# Designing a minibinder against UPF0178 protein 1650

The binder covers an exposed strand of UPF0178 protein 1650 from Syntrophomonadaceae, along with the loop before it and part of a nearby helix. The strand offers backbone hydrogen bonds and hydrophobic side chains, while its surroundings mix aromatic, polar and charged groups.

Target sequence: MKIIVDADACPVKGIIEEMAAGAGLELIMVSNYHHMIRSNYARVVIVDGSSQSADITIANLTQKGDIIVTQDYGLAALVLAKNAHCIHPQGQIYSLDNIDGLLSQRYVHQKARQAGKRITNPRKRQAQDDIRFKKNLGRLMVEANNN

Starting binder, 92 residues: HSPSMKVLLEPTFILPGGSLKVVSNVTLEELKKILIEKAKELAEFMEENYDDDKAMQKKIKEFFLEMKKIGKEMGVPDLRIQLALEFKDENQ

Here is the predicted structure of the unmutated complex.
Amino acid sequence: MKIIVDADACPVKGIIEEMAAGAGLELIMVSNYHHMIRSNYARVVIVDGSSQSADITIANLTQKGDIIVTQDYGLAALVLAKNAHCIHPQGQIYSLDNIDGLLSQRYVHQKARQAGKRITNPRKRQAQDDIRFKKNLGRLMVEANNN
Amino acid sequence: HSPSMKVLLEPTFILPGGSLKVVSNVTLEELKKILIEKAKELAEFMEENYDDDKAMQKKIKEFFLEMKKIGKEMGVPDLRIQLALEFKDENQ
Repeated sequence: MKIIVDADACPVKGIIEEMAAGAGLELIMVSNYHHMIRSNYARVVIVDGSSQSADITIANLTQKGDIIVTQDYGLAALVLAKNAHCIHPQGQIYSLDNIDGLLSQRYVHQKARQAGKRITNPRKRQAQDDIRFKKNLGRLMVEANNN
Repeated sequence: HSPSMKVLLEPTFILPGGSLKVVSNVTLEELKKILIEKAKELAEFMEENYDDDKAMQKKIKEFFLEMKKIGKEMGVPDLRIQLALEFKDENQ
């Protein structure tokens, strides 16, 4: 079991590194060539600037029981179909039960923007998001290890 | 002198479900040879410039853009590459 991070826009890389190292888990960070990531612990995989390349790379690396960190609902759906676990950097755990609703909500917001309607922007990241993420990642790590 | 730092690069093509059906095996082998040669040059640059993150990031970007250009010239305009990167201190 390993942790794979969609790292280009991940604000919790430091938390993930600390938790993975503390548990002795393999950690892979996938990023595009616009942003070089240095890590003393993680294996870094660099891809071209296409978001499709990051998704394909993460999907190819994903095995049953792995934990994927991403804010991309499409990638989340794909790795969940491979029987992996998936968590948002704000701490939300994705499941097959909730992913369809999340994708539908994203579509509705996109349609509203195209029609010129105002919608509420997502709130900025706060310190309690880090606490929630750490708690829920820790829960996934225990759950995955019990398999 | 800085401690010696070894750079391990593992370049591979990103292949979504066998999309290379329209590309000859000869072309793929030629691209692979070029990829390996360019990755070796990149690794040497990174080892010599380890303390210069801006220079390394620029060189990595140039590597990806150059490989995309070569792929386009050889009839593979959607060439995609991943580059696994590891820094090793030779004293560890």

All structures and effects on binding described here are computed predictions, not measurements.

In the starting design, L83 and L85 of the binder's fourth strand pair with the backbone of target I46 and V44. The binder's second helix lies across target Y33, M36 and I46, and other binder residues reach S53, I56 and T57 on the target helix. Each mutant is made from and compared with the parent sequence, meaning the best binder so far.

1. I81→Y changes a fourth-strand residue that grazes target I46, V47 and D48. The way I see it, the mutation is a large predicted loss for binding. The mutant has no reliable placement on the target, perhaps because a tyrosine ring is too bulky beside the paired strands. I81 stays.

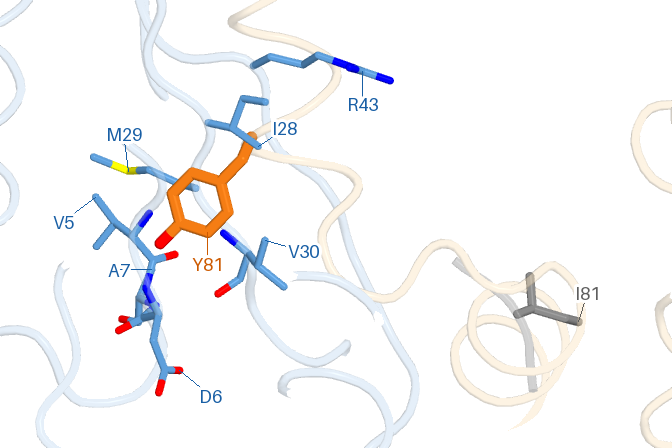
I81→Y overlaid on the parent's pose, with the old side chain gray, the new one orange and target residues, including V5, D6, M29 and R43, blue. The close-ups each come from a single predicted structure, whose polar contacts are dashed; the text follows the consensus of the predictions, so the two can differ.

2. K61→R alters a second-helix lysine resting on target Y33, and R80→V replaces a loop arginine hydrogen-bonded to target S53. The predicted affinity conferred by the pair falls far below that of the parent sequence. No dependable complex emerges. Valine cannot make a side-chain hydrogen bond, which may matter, but either mutation could be responsible. Both are dropped.

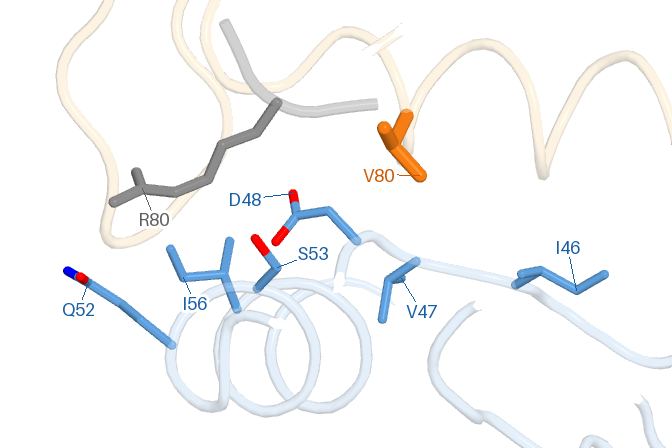
R80→V overlaid on the parent's pose, near target D48, Q52, S53 and I56.

3. F64→W enlarges a second-helix ring seated against target Y33, I46, V47 and D48. Binding to the target is modelled for this mutant, and the result is a large loss relative to the parent sequence. Its position is uncertain; the indole plausibly overfills the space that phenylalanine occupies. F64 stays.

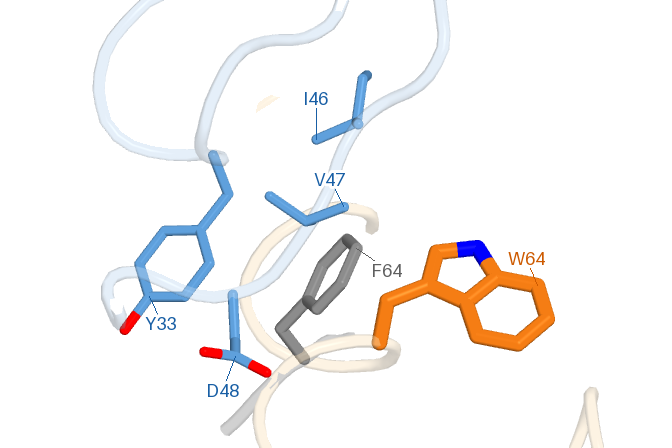
F64→W overlaid on the parent's pose, with target Y33, I46, V47 and D48.

4. Y50→D replaces a loop tyrosine that leans on target R38 and hydrogen-bonds to it through the backbone. As I read the prediction, this is essentially a non-event for binding. D50 keeps the bond but loses the packing, while binder F87 gains contact with target M36 and R38. The ring seems dispensable, or its loss is offset. The parent sequence is unchanged.

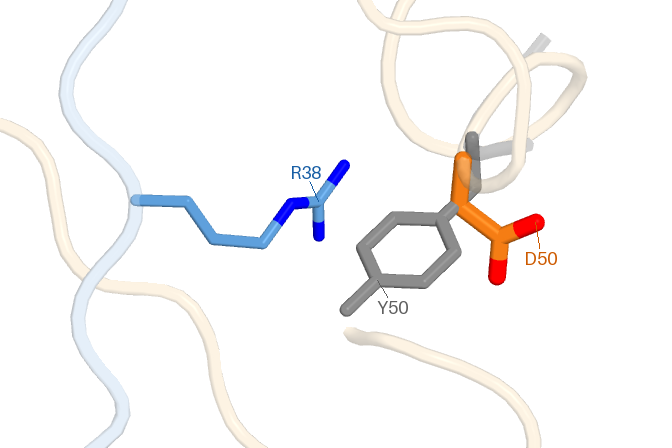
Y50→D beside target R38.

5. L65→M changes a second-helix residue that brushes target Y33, and L83→V shortens a strand residue paired with target I46. The computed affinity roughly equals that of the parent sequence. M65 keeps the light contact and V83 the pairing, as might be expected of a bond made by backbone atoms. Neither is carried forward.

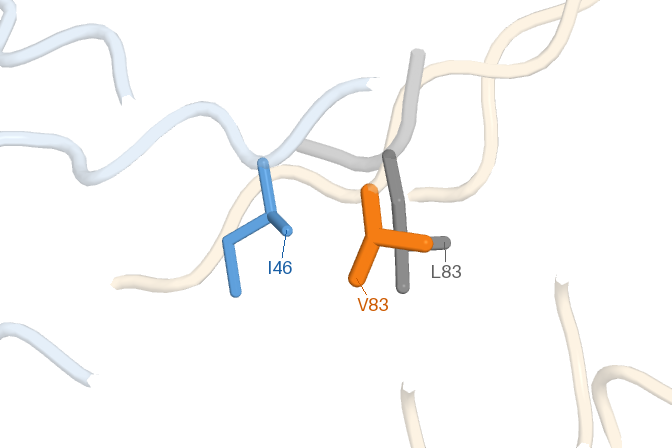
L83→V beside target I46.

6. I60→L and F64→R both alter the second helix, where I60 lies against target M36 and I46, and F64 covers target Y33 and I46 through D48. When binding is modelled, the result is a large loss relative to the parent sequence, with no trustworthy arrangement of the chains. Putting a charge on a largely hydrophobic patch is a likely cause, although the leucine may contribute. Both are discarded.

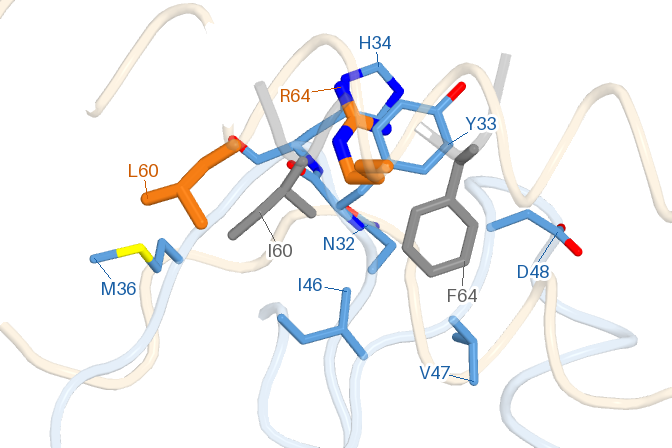
F64→R and I60→L overlaid on the parent's pose, near target Y33, M36, I46 and D48.

7. F87→W enlarges a loop residue that has no consistent contact with the target. In my reading, it is a predicted gain for binding. W87 just reaches target S39, and binder L85 now rests against target I46. So faint a touch hardly explains the gain, though the larger ring may help settle the adjoining strand. This mutant becomes the parent sequence.

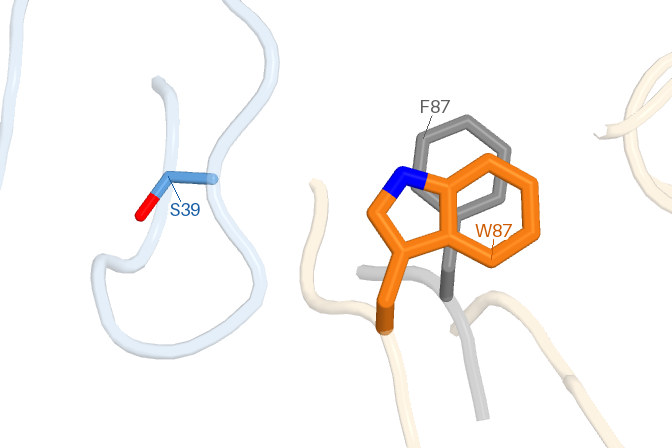
F87→W beside target S39.

8. F64→Y adds a hydroxyl to the ring lying on target Y33, I46, V47 and D48. The expected affinity trails that of the parent sequence by a wide margin. The mutant cannot be placed with confidence, and I suspect the hydroxyl finds neither room nor a hydrogen-bond partner. F64 is retained.

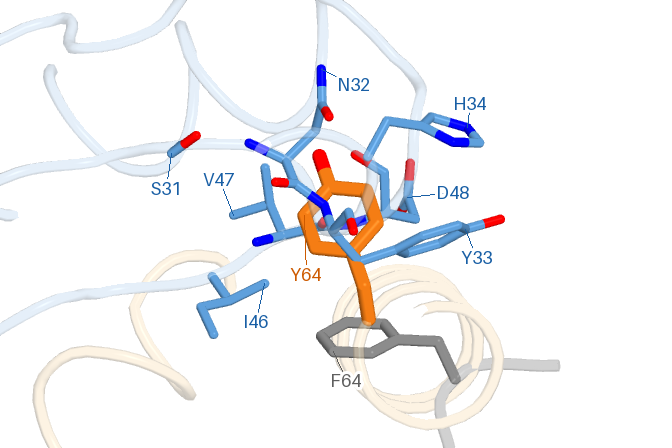
F64→Y overlaid on the parent's pose, near target S31, N32, Y33 and I46.

9. F64→N puts a small amide in place of the same ring, against target Y33 and I46 through D48. Binding is computed for this mutant, and the result is a large loss relative to the parent sequence. No convincing complex forms, presumably because asparagine lacks the ring's broad nonpolar face. The mutation is dropped.

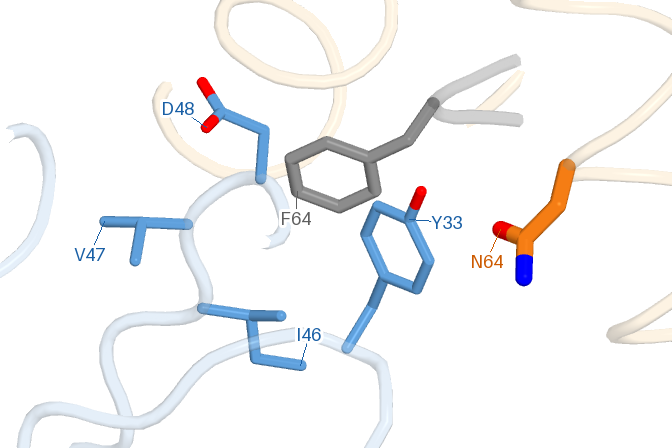
F64→N overlaid on the parent's pose, with target Y33, I46, V47 and D48.

10. L20→K changes a third-strand residue without lasting target contact, and I81→V trims one that skims target I46, V47 and D48. The way I see it, the pair is a predicted loss for binding. K20 still makes no regular contact, V81 keeps its light ones, and binder A84 gains packing against target R43. These contacts do not explain the loss; lysine might disturb the binder's own fold. The parent sequence stands.

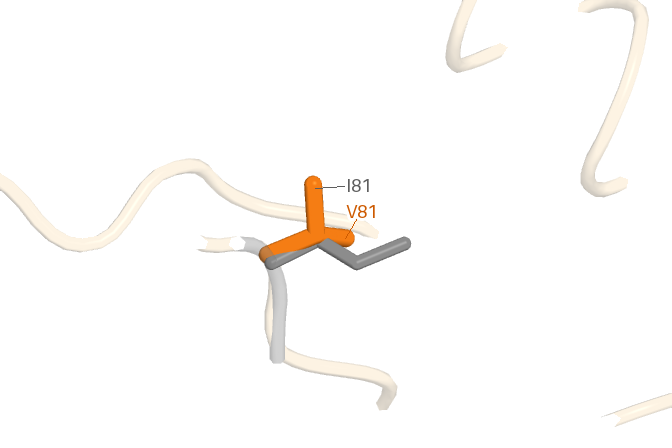
I81→V, with no target residue near enough to be drawn.

11. Q57→T shortens a second-helix glutamine that hydrogen-bonds to the backbone of target H34 and lies against target M36. The predicted affinity conferred by threonine trails that of the parent sequence. T57 only grazes target Y33 and M36, and is probably too short to reach the backbone partner. Q57 stays.

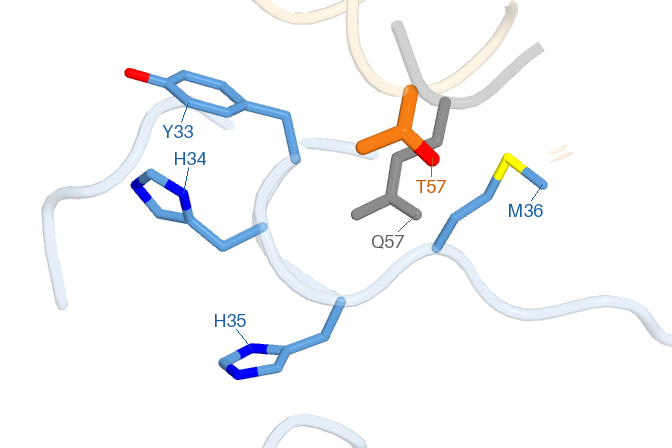
Q57→T with target Y33, H34, H35 and M36.

12. F64→V removes the ring seated on target Y33 and I46 through D48, while I81→N replaces a residue in light contact with the latter stretch. Modelling of binding returns a large loss relative to the parent sequence, and the binder's position is unresolved. Both mutations take nonpolar surface from the same region, a plausible cause, but their shares cannot be separated. Neither is kept.

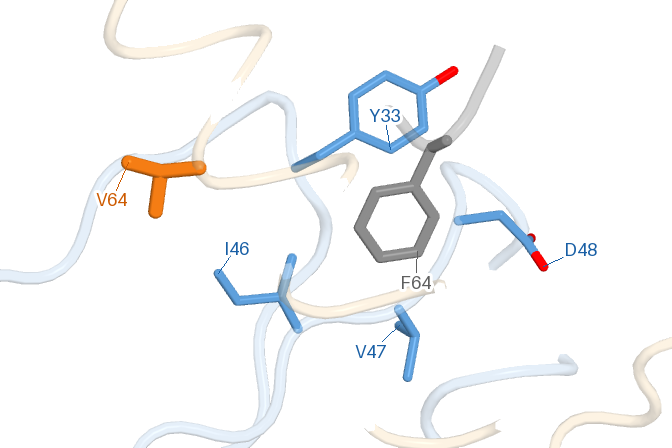
F64→V overlaid on the parent's pose, with target Y33, I46, V47 and D48.

13. D53→F replaces the second-helix aspartate that forms a salt bridge with target R38. I read the prediction as a loss for binding. F53 lies against target M36 and R38, and binder I60 regains contact with target M36, but the salt bridge is gone. The added packing apparently does not repay the lost charge pair, so D53 stays.

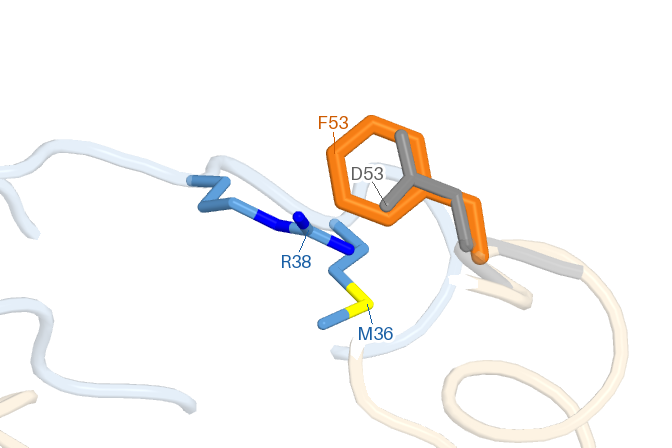
D53→F with target M36 and R38.

14. P16→S changes a loop proline resting on target I56. The computed affinity conferred by serine lies far below that of the parent sequence. There is no reliable complex from which to read contacts. Proline may both stiffen the loop and supply a nonpolar partner for the isoleucine, which serine would not. P16 is retained.

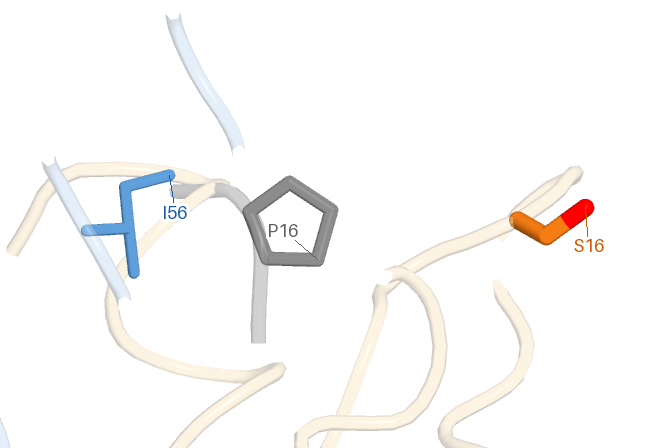
P16→S overlaid on the parent's pose, beside target I56.

15. R80→H replaces the loop arginine that hydrogen-bonds to target S53. Binding to the target is modelled, and the result is a large loss relative to the parent sequence, with the binder's placement in doubt. Histidine, like the valine in mutant 2, is shorter than arginine and usually neutral, so reach or charge probably matters. R80 stays.

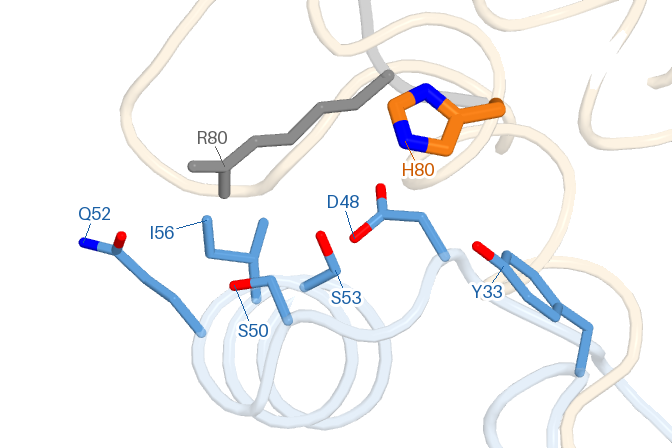
R80→H overlaid on the parent's pose, near target D48, Q52, S53 and I56.

16. I81→V and Q82→E alter neighbours on the fourth strand. I81 brushes target I46, V47 and D48, while Q82 lies on target V45 and hydrogen-bonds to target T57. The way I see it, the pair is a predicted gain for binding. V81 and E82 keep those contacts, and E82 adds packing against target T57. Binder R80 now rests on target I56 and hydrogen-bonds to target T57, and binder A84 meets target R43. In exchange, binder E10 loses its salt bridge to target R43, and binder I14 and L85 lose packing against target I56 and V44, respectively. A better fit around target T57 may explain the gain, but neither mutation is tested alone, and I81→V also appears in the less favorable mutant 10. Both are carried forward.

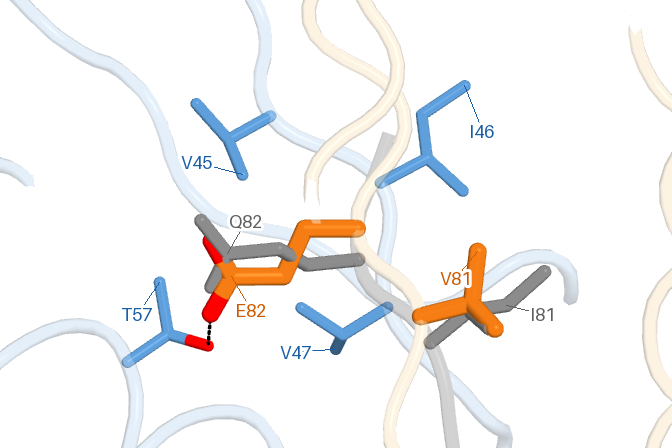
Q82→E and I81→V with target V45, I46, V47 and T57.

The best design overall carries I81→V, Q82→E and F87→W. Its predicted binding is far better than that of the starting design, and its interface is modelled with confidence.

Final binder: HSPSMKVLLEPTFILPGGSLKVVSNVTLEELKKILIEKAKELAEFMEENYDDDKAMQKKIKEFFLEMKKIGKEMGVPDLRVELALEWKDENQ

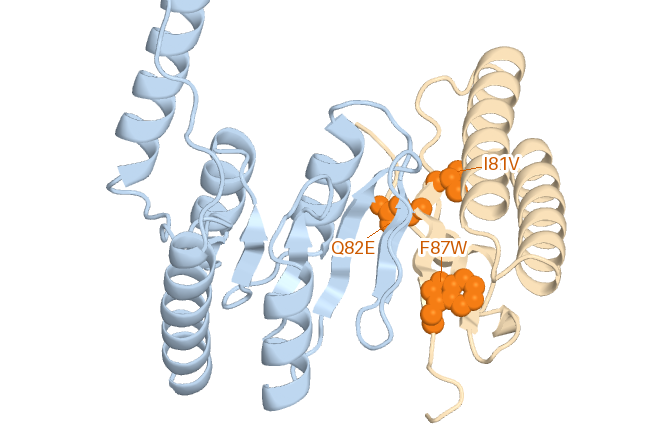
The whole final complex, with the target pale blue, the binder pale orange and the side chains that differ from the start as orange spheres.

The predictions favor a binder that pairs a strand with target V44 and I46 and seats a phenylalanine, here F64, against target Y33 and I46 through D48. Larger, hydroxylated and small polar replacements for that ring each fare very poorly, whereas the backbone pairing at binder position 83 appears to accept leucine or valine.

Along the target loop, they favor an acid at binder position 53 for target R38, and a glutamine at 57 to reach the backbone of target H34. Binder position 50 seems more forgiving, and tryptophan is preferred to phenylalanine at 87. Toward the target helix, they favor proline at binder position 16, arginine at 80, and the combination of V81 and E82. The final model also joins binder E86 to target R43 by a salt bridge and binder D89 to target N40 by a hydrogen bond, though no mutant tests either.

The changes they disfavor are replacing F64 or P16, putting a bulky ring at binder position 81, shortening Q57 or R80, and trading the salt bridge of D53 for hydrophobic contact.